The starting design is a 78-residue minibinder that lays its β-strands across a loop-rich face of a Rieske (2Fe-2S) protein from Planctomycetota. Every structure and every judgment of binding here is predicted, and nothing has been measured.

Target sequence: MSDEPFDTGLSAEQLDPERPRPIETPWGVMALYRIDGRVHCVQAFCPHLEGPLFEGSLAGNVITCPWHAWRFDVTTGARVDLFRARFGDAARSLARCDVSVSPRGTLLLRRA

Starting binder: ETRVYLIQRGRVLRALDVETGEERDYRPPKLGEIVRVYVVMEVNGRQRLFIKEVPSEEVAEDIEKAVEELLEEARRAQ

Predicted starting complex, target first:
């Protein structure tokens, strides 16, 4: 039951590479990032103060939260802005899903 | 918990926690750009997401109407 992939019903072609897309999933609101023909999925909101991370600036694999400029690599979920983190805040990473493609061409998510 | 975000081109115009009344980051919208209204609420331990796009050349009351419509829709989903 908890191991069942979630079918988003979306194809990669429906994703704008310049605008990450938030979606409801059984694990909360996640966001889909289309980068260099691959799709990545991480939690939609920043673990700092729940800022809308997916609306931030995306450069390569790195999304910058628009509230406090925390930066995350969306392919791994790892926080990469360690020079701005206070001690104790640096450990937070994004929840992530593995992304695959269903037989009918839709994106499938599985909790990582 | 119910949160409302008003966003324009990645710039947060306003964020509101409906239950506590806590507000963050207020800015007026720029004309000629879409305002996106997001409502995120928890129903039975699951997050729900409601989205509406509003053209910014409309008056401010149209944005408030969109927020009210989304909050009403979210309440019906409970």
């Amino acid at each position: 039951m908890s191991d069942e992939p979630f079918d988003t019903g979306l194809s990669a072609e429906q994703l704008d590479p310049e605008r990450p897309r938030p979606i409801e999933t059984p694990w909360g609101v996640m966001a889909l990032y289309r980068i260099d023909g691959r799709v990545h999925c991480v939690q939609a909101f920043c673990p700092h103060l729940e800022g809308p991370l997916f609306e931030g600036s995306l450069a390569g694999n790195v999304i910058t939260c628009p509230w406090h400029a925390w930066r995350f690599d969306v392919t791994t979920g790892a926080r990469v802005d360690l020079f701005r983190a206070r001690f104790g805040d640096a450990a937070r990473s994004l929840a992530r899903c593995d992304v695959s493609v269903s037989p009918r061409g839709t994106l499938l998510l599985r909790r990582a | 918990e119910t949160r409302v975000y008003l966003i324009q081109r990645g710039r947060v115009l306003r964020a509101l926690d409906v239950e506590t009344g806590e507000e963050r980051d207020y800015r007026p919208p720029k004309l000629g750009e879409i305002v996106r209204v997001y409502v995120v609420m928890e129903v039975n331990g699951r997050q729900r997401l409601f989205i509406k796009e509003v053209p910014s050349e409309e008056v401010a009351e149209d944005i408030e109407k969109a927020v009210e419509e989304l909050l009403e829709e979210a309440r019906r989903a409970q």

On one side, the binder's Arg3 pairs with target Glu50, while its Tyr5, Val12, Ala15 and Arg24 gather around target Trp67. In the middle, binder Tyr38 rests on target Phe54 and Glu55. On the other side, the fifth strand runs along target Pro22 to Glu24, with binder Leu49 making both side-chain contacts and a backbone hydrogen bond. Each trial mutates the best design so far, the parent, and is compared with it.

Trial 1 changes isoleucine 7 to valine, and the predicted strength of binding grows. This first-strand residue gives up target Pro52 but stays against Glu55, which gains a backbone hydrogen bond from binder Gly10 and a salt bridge from binder Arg36. Removing a carbon may let the sheet settle more comfortably. Val7 is kept.

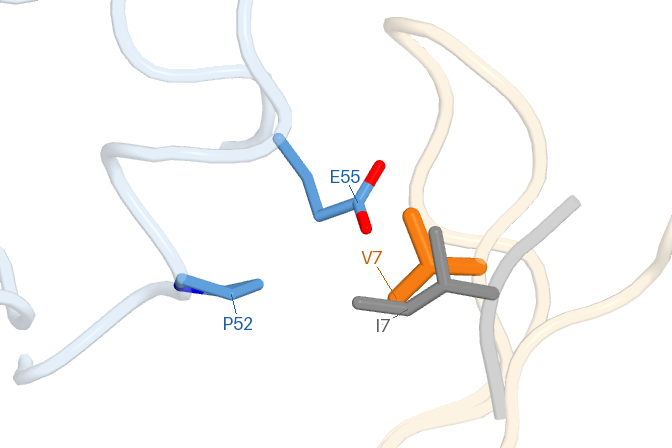
Isoleucine 7 to valine, with the old side chain gray, the new one orange, and target Pro52 and Glu55 blue. These views use one predicted model apiece and draw its polar contacts as dashes; the discussion ignores those that don't recur across predictions.

In trial 2, the binder bearing valine 40 to leucine and glutamine 47 to phenylalanine is predicted to engage the target far less tightly than the parent. Val40 ordinarily touches target Phe45, and Gln47 hydrogen-bonds to the backbone of target Val29. The variant cannot be placed reliably, so crowding and a lost hydrogen bond are only plausible causes.

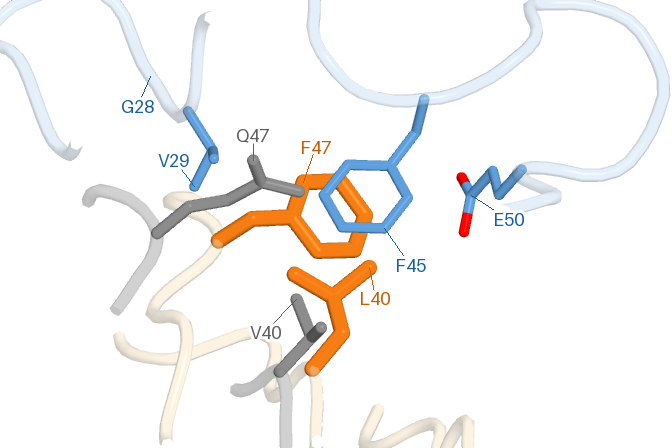
Valine 40 to leucine and glutamine 47 to phenylalanine, near target Gly28, Val29 and Phe45.

Trial 3 takes tyrosine 5 to tryptophan, arginine 36 to tyrosine and arginine 46 to glutamine, and is computed to be looser than the parent. Trp5 still covers target Phe45 and Pro52, but loses Trp67 and the hydrogen bond to the Glu50 backbone. Tyr36 cannot keep the salt bridge to target Glu55, and Gln46 only grazes target Pro26. The polar losses may matter most.

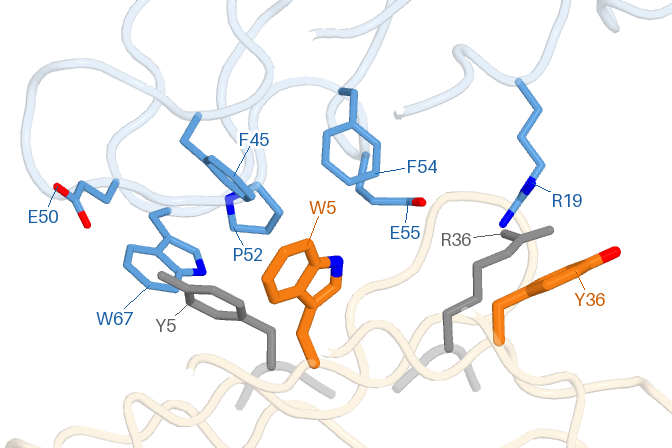
Tyrosine 5 to tryptophan and arginine 36 to tyrosine, among target Arg19, Phe45, Glu50, Pro52 and Glu55.

What alanine 15 to arginine and arginine 24 to tyrosine do in trial 4 is strengthen predicted binding. Both positions stay against target Trp67, and Arg15 also reaches the carboxylate of target Glu50 and the backbone of target Leu49. A long aliphatic stem with a charged tip seems well suited to this spot, though Tyr24 may share the credit. Both mutations pass into the parent.

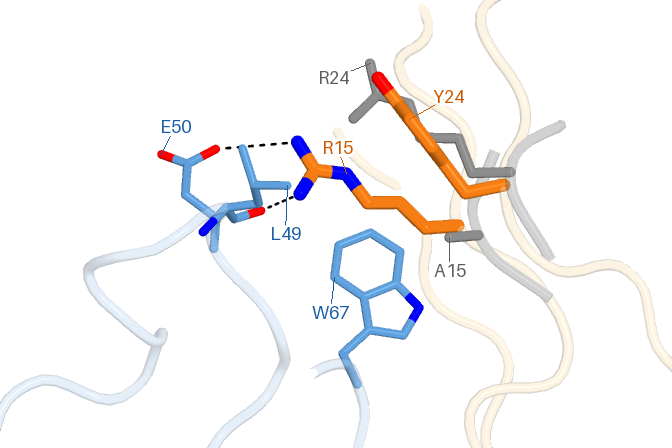
Alanine 15 to arginine and arginine 24 to tyrosine, with target Leu49, Glu50 and Trp67.

With arginine 36 to lysine and arginine 46 to lysine, in trial 5, the modelled binder holds the target less firmly. Lys36 retains the salt bridge to target Glu55 but stops lying against Arg19, and position 46 loses its glancing contact. Arginine's flat guanidinium can stack on another arginine, which may be why charge alone does not suffice.

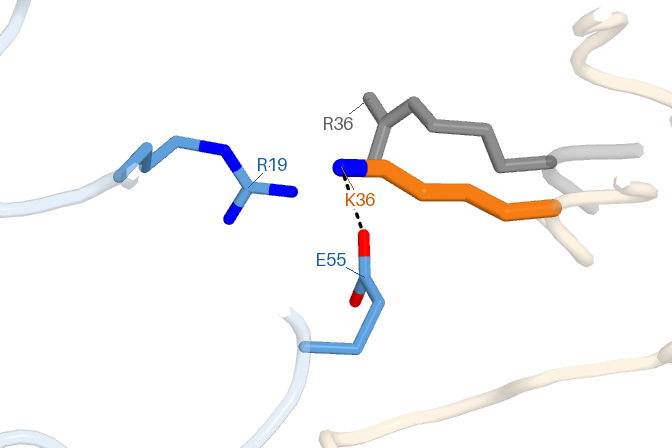
Arginine 36 to lysine, with target Arg19 and Glu55.

Trial 6 combines arginine 15 to methionine with tyrosine 38 to glutamine, and the computed effect is strongly unfavorable. No dependable complex emerges. Methionine cannot form Arg15's salt bridge, and glutamine lacks the ring that Tyr38 sets against target Pro22, Phe54 and Glu55, so either could be responsible.

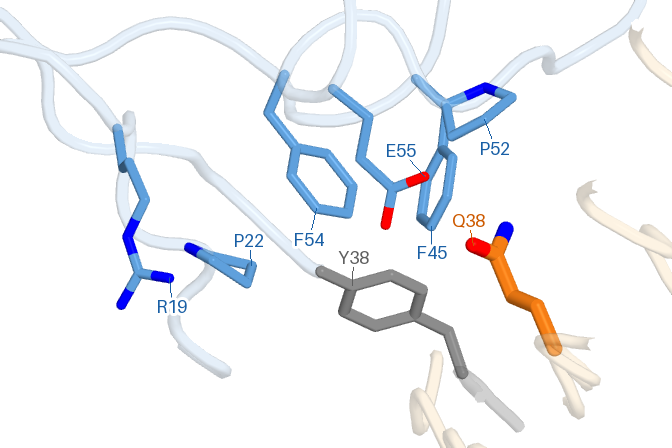
Tyrosine 38 to glutamine, near target Pro22, Phe54 and Glu55.

For trial 7, with glycine 10 to isoleucine, arginine 15 to tyrosine and glutamate 53 to valine, predicted binding strength shrinks sharply. Tyr15 keeps target Trp67 but drops the polar links to target Leu49 and Glu50, and binder Asp25 also lets go of Trp67. Positions 10 and 53 lose only marginal contacts. I suspect position 15, although replacing a loop glycine could also strain the binder.

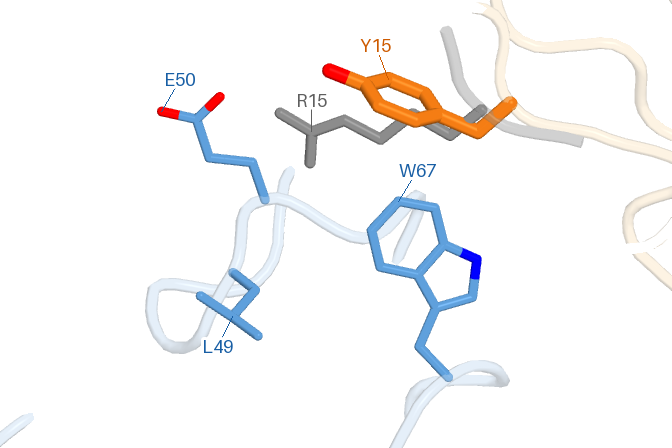
Arginine 15 to tyrosine, beside target Leu49, Glu50 and Trp67.

The trial 8 binder, bearing valine 12 to tyrosine and glutamate 53 to tyrosine, is expected to engage less tightly than the parent. Tyr12 meets target Pro52, Pro66 and Trp67 just as valine does, and position 53 gives up only a faint touch on target Arg19. The contacts do not explain the decline.

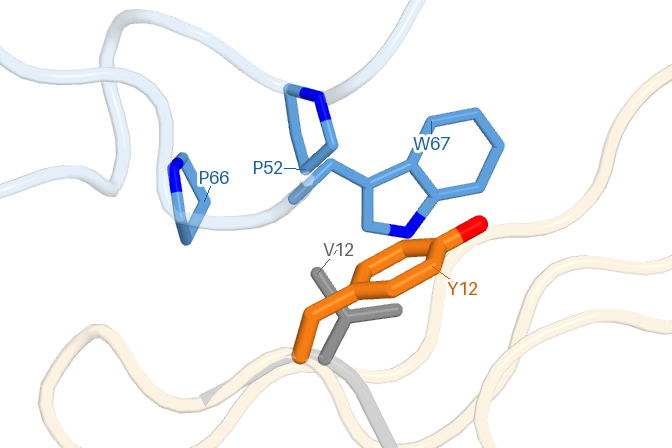
Valine 12 to tyrosine, with target Pro52, Pro66 and Trp67.

Trial 9, valine 12 to isoleucine with glutamate 69 to arginine, comes out tighter than the parent in the prediction. Ile12 lies on target Pro52 and Trp67, here without Pro66, and binder Arg15 adds a hydrogen bond to the backbone of target Glu50. Position 69 sits on the second helix, off the interface. A snugger fit at 12 is plausible but not isolated, and both mutations are kept.

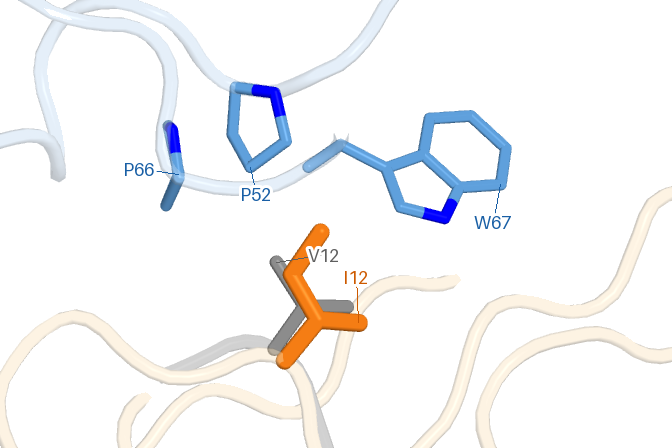
Valine 12 to isoleucine, with target Pro52, Pro66 and Trp67.

What arginine 36 to asparagine and leucine 49 to arginine do in trial 10 is greatly weaken modelled binding. No reliable placement is found. The parent's Leu49 nestles against target Pro22, Glu24 and Val29, a largely nonpolar seat that probably resists a charge, and asparagine cannot replace Arg36's salt bridge to target Glu55.

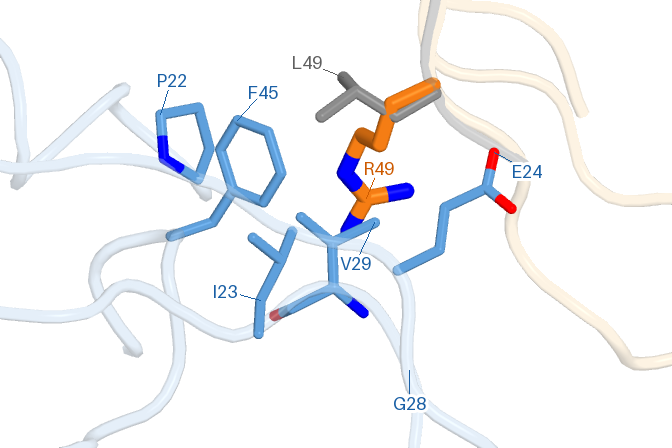
Leucine 49 to arginine, with the variant overlaid on the parent's pose near target Pro22, Glu24 and Val29.

With arginine 14 to tyrosine, in trial 11, the binder is predicted to hold the target about as firmly. Neither side chain makes lasting contact from this second-strand position, and the neighboring Arg15 loses its bond to the backbone of target Glu50 at little apparent cost. The parent keeps Arg14.

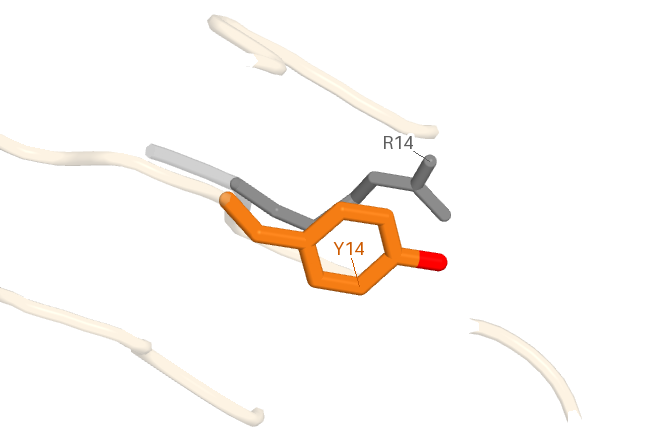
Arginine 14 to tyrosine, with no target residue near enough to draw.

Trial 12 brings glutamate 1 to glutamine, arginine 15 to lysine and leucine 49 to phenylalanine, and the predicted effect is severely unfavorable. The binder's placement becomes uncertain. Position 1 has no steady contact to lose, so the likelier causes are a lysine unable to reproduce Arg15's hydrogen bonds, a ring too bulky for leucine's seat, or both.

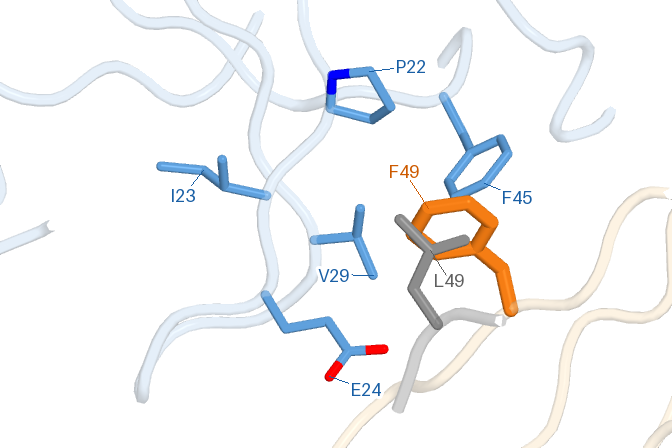
Leucine 49 to phenylalanine, near target Pro22, Ile23, Glu24 and Val29.

For arginine 3 to glycine and glutamate 53 to leucine, trial 13, computed binding strength falls steeply. Their respective salt bridges to target Glu50 and Arg19 disappear, and the binder shifts. Its Tyr5 leaves target Phe45, Glu50 and Pro52, while its Leu6 and Arg9 take up Phe45 and Glu50. The original charge pairs probably help keep the sheet in register.

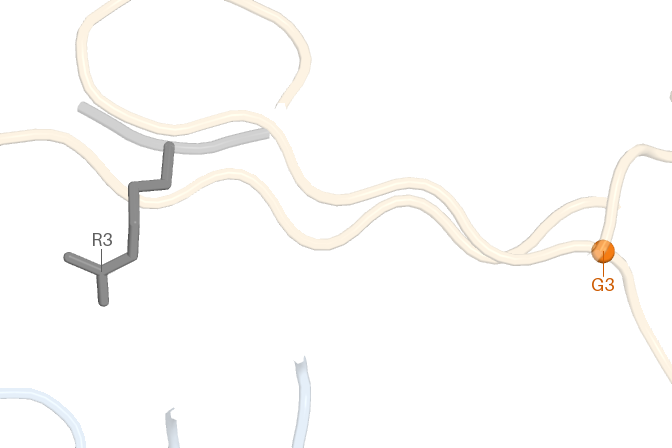
Arginine 3 to glycine, with the parent overlaid on the new pose and no target residue near enough to draw.

In trial 14, the binder bearing glutamate 1 to glycine, aspartate 25 to serine and methionine 41 to leucine is predicted to engage more tightly than the parent. Ser25 abandons aspartate's hydrogen bond and packing with target Trp67, positions 1 and 41 make no steady contact, and binder Asp17 now lies near the like-charged target Glu50. These contacts do not account for the gain. All three mutations are carried forward.

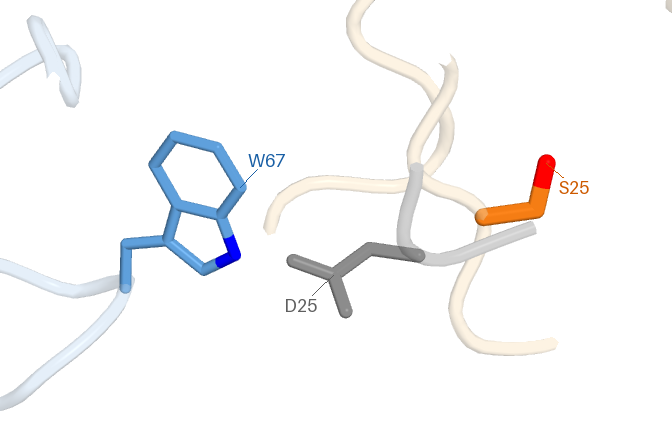
Aspartate 25 to serine, beside target Trp67.

Trial 15, leucine 49 to alanine with isoleucine 51 to phenylalanine, is modelled as much looser than the parent. There is no trustworthy complex to inspect. Alanine is presumably too short to span target Pro22, Ile23, Glu24 and Val29 as leucine does, and a ring at 51, where isoleucine only brushes Pro22, offers no rescue.

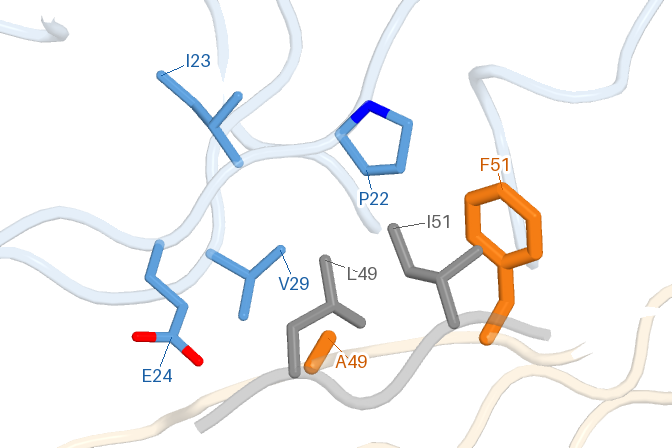
Leucine 49 to alanine and isoleucine 51 to phenylalanine, overlaid on the parent's pose beside target Pro22, Ile23, Glu24 and Val29.

What arginine 46 to valine and leucine 49 to phenylalanine do in trial 16 is weaken predicted binding drastically. Again the binder finds no convincing position. Arg46 has no lasting contact in this parent, so together with trial 12 this suggests that phenylalanine fits poorly at 49.

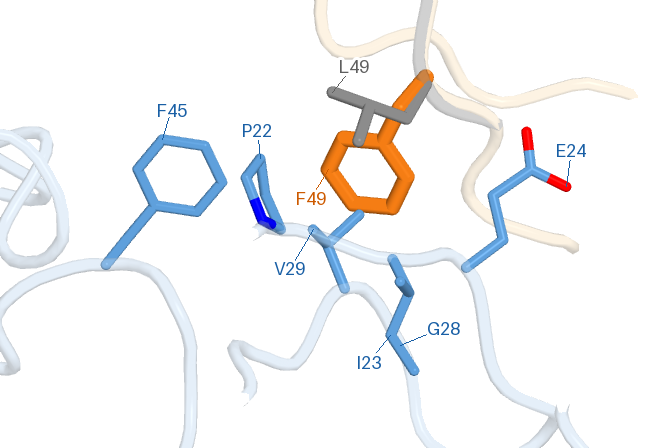
Leucine 49 to phenylalanine, overlaid on the parent's pose near target Pro22, Glu24, Val29 and Phe45.

With arginine 3 to phenylalanine and glutamate 53 to glutamine, in trial 17, the binder is expected to hold far less firmly. Phe3 still touches target Glu50, but the salt bridges to Glu50 and target Arg19 are both gone. Preserving bulk apparently cannot make up for removing the charges.

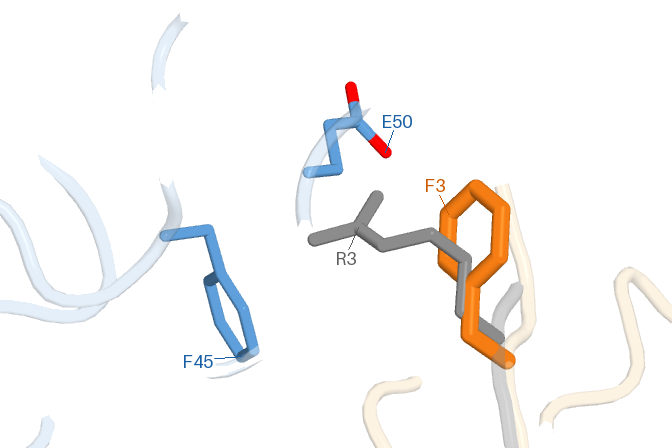
Arginine 3 to phenylalanine, with target Phe45 and Glu50.

Trial 18 pairs arginine 3 to phenylalanine with leucine 49 to isoleucine, and the computed effect is heavily unfavorable. Phe3 scarcely reaches target Glu50, while Ile49 loses target Ile23 but keeps its other contacts, including the backbone bond to Glu24. Binder Glu53 is unchanged this time, which strengthens the case for Arg3's salt bridge without isolating it.

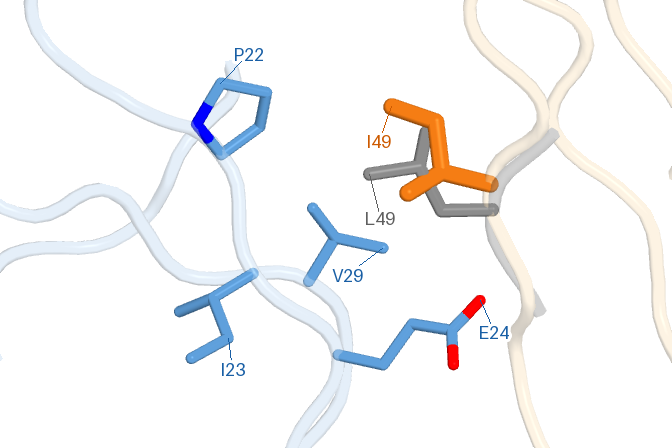
Leucine 49 to isoleucine, with target Pro22, Ile23, Glu24 and Val29.

For trial 19, with tyrosine 24 to histidine, tyrosine 38 to isoleucine and leucine 49 to isoleucine, predicted binding strength shrinks. His24 stays on target Trp67, and Ile49 trades target Ile23 for Phe54. Ile38 loses target Pro22 and the hydrogen bond to Glu55, which may explain some of the cost.

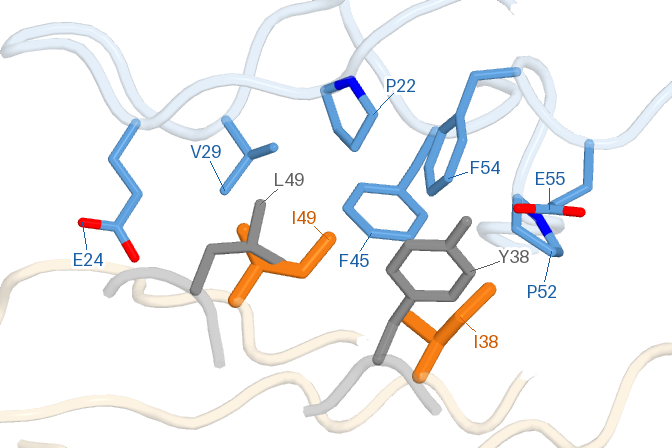
Tyrosine 38 to isoleucine and leucine 49 to isoleucine, among target Pro22, Glu24, Val29, Phe54 and Glu55.

The best design is the one from trial 14, predicted to bind far better than the start. It carries Gly1, Val7, Ile12, Arg15, Tyr24, Ser25, Leu41 and Arg69.

Final binder: GTRVYLVQRGRILRRLDVETGEEYSYRPPKLGEIVRVYVVLEVNGRQRLFIKEVPSEEVAEDIEKAVERLLEEARRAQ

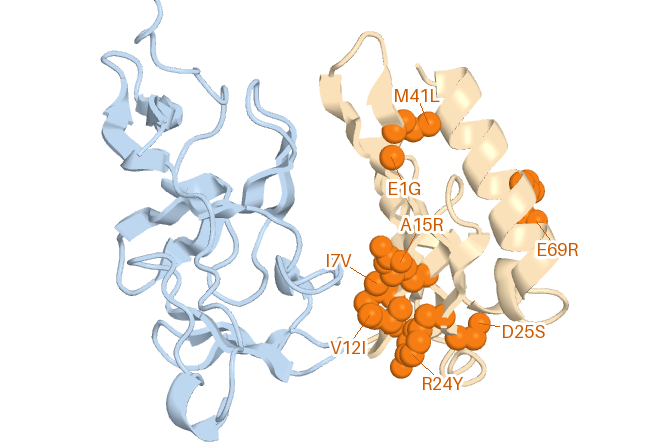
The final complex, with the target pale blue, the binder pale orange, and side chains that differ from the start as orange spheres.

Against this target, the predictions favor arginines at binder positions 3 and 15, both paired with target Glu50, and tyrosines at 5 and 38, which cover nonpolar surface while hydrogen-bonding to the target's Glu50 backbone and to its Glu55. They favor modest aliphatic residues at 7 and 12, with Val7 the only gain shown by a lone mutation, and accept the binder's Tyr24 against target Trp67. Binder position 49 appears to want leucine: isoleucine preserves the pose, whereas every variant with alanine, phenylalanine or arginine there lacks a reliable one. The binder's Arg36 and Glu53 are best left beside target Arg19, as are its Val40 and Gln47 against target Phe45 and Val29. Most of this is inferred from combined mutations, but the predictions argue against neutralizing the salt bridges, replacing those two hydrogen-bonding tyrosines, or putting aromatic rings where the smaller aliphatic side chains already fit.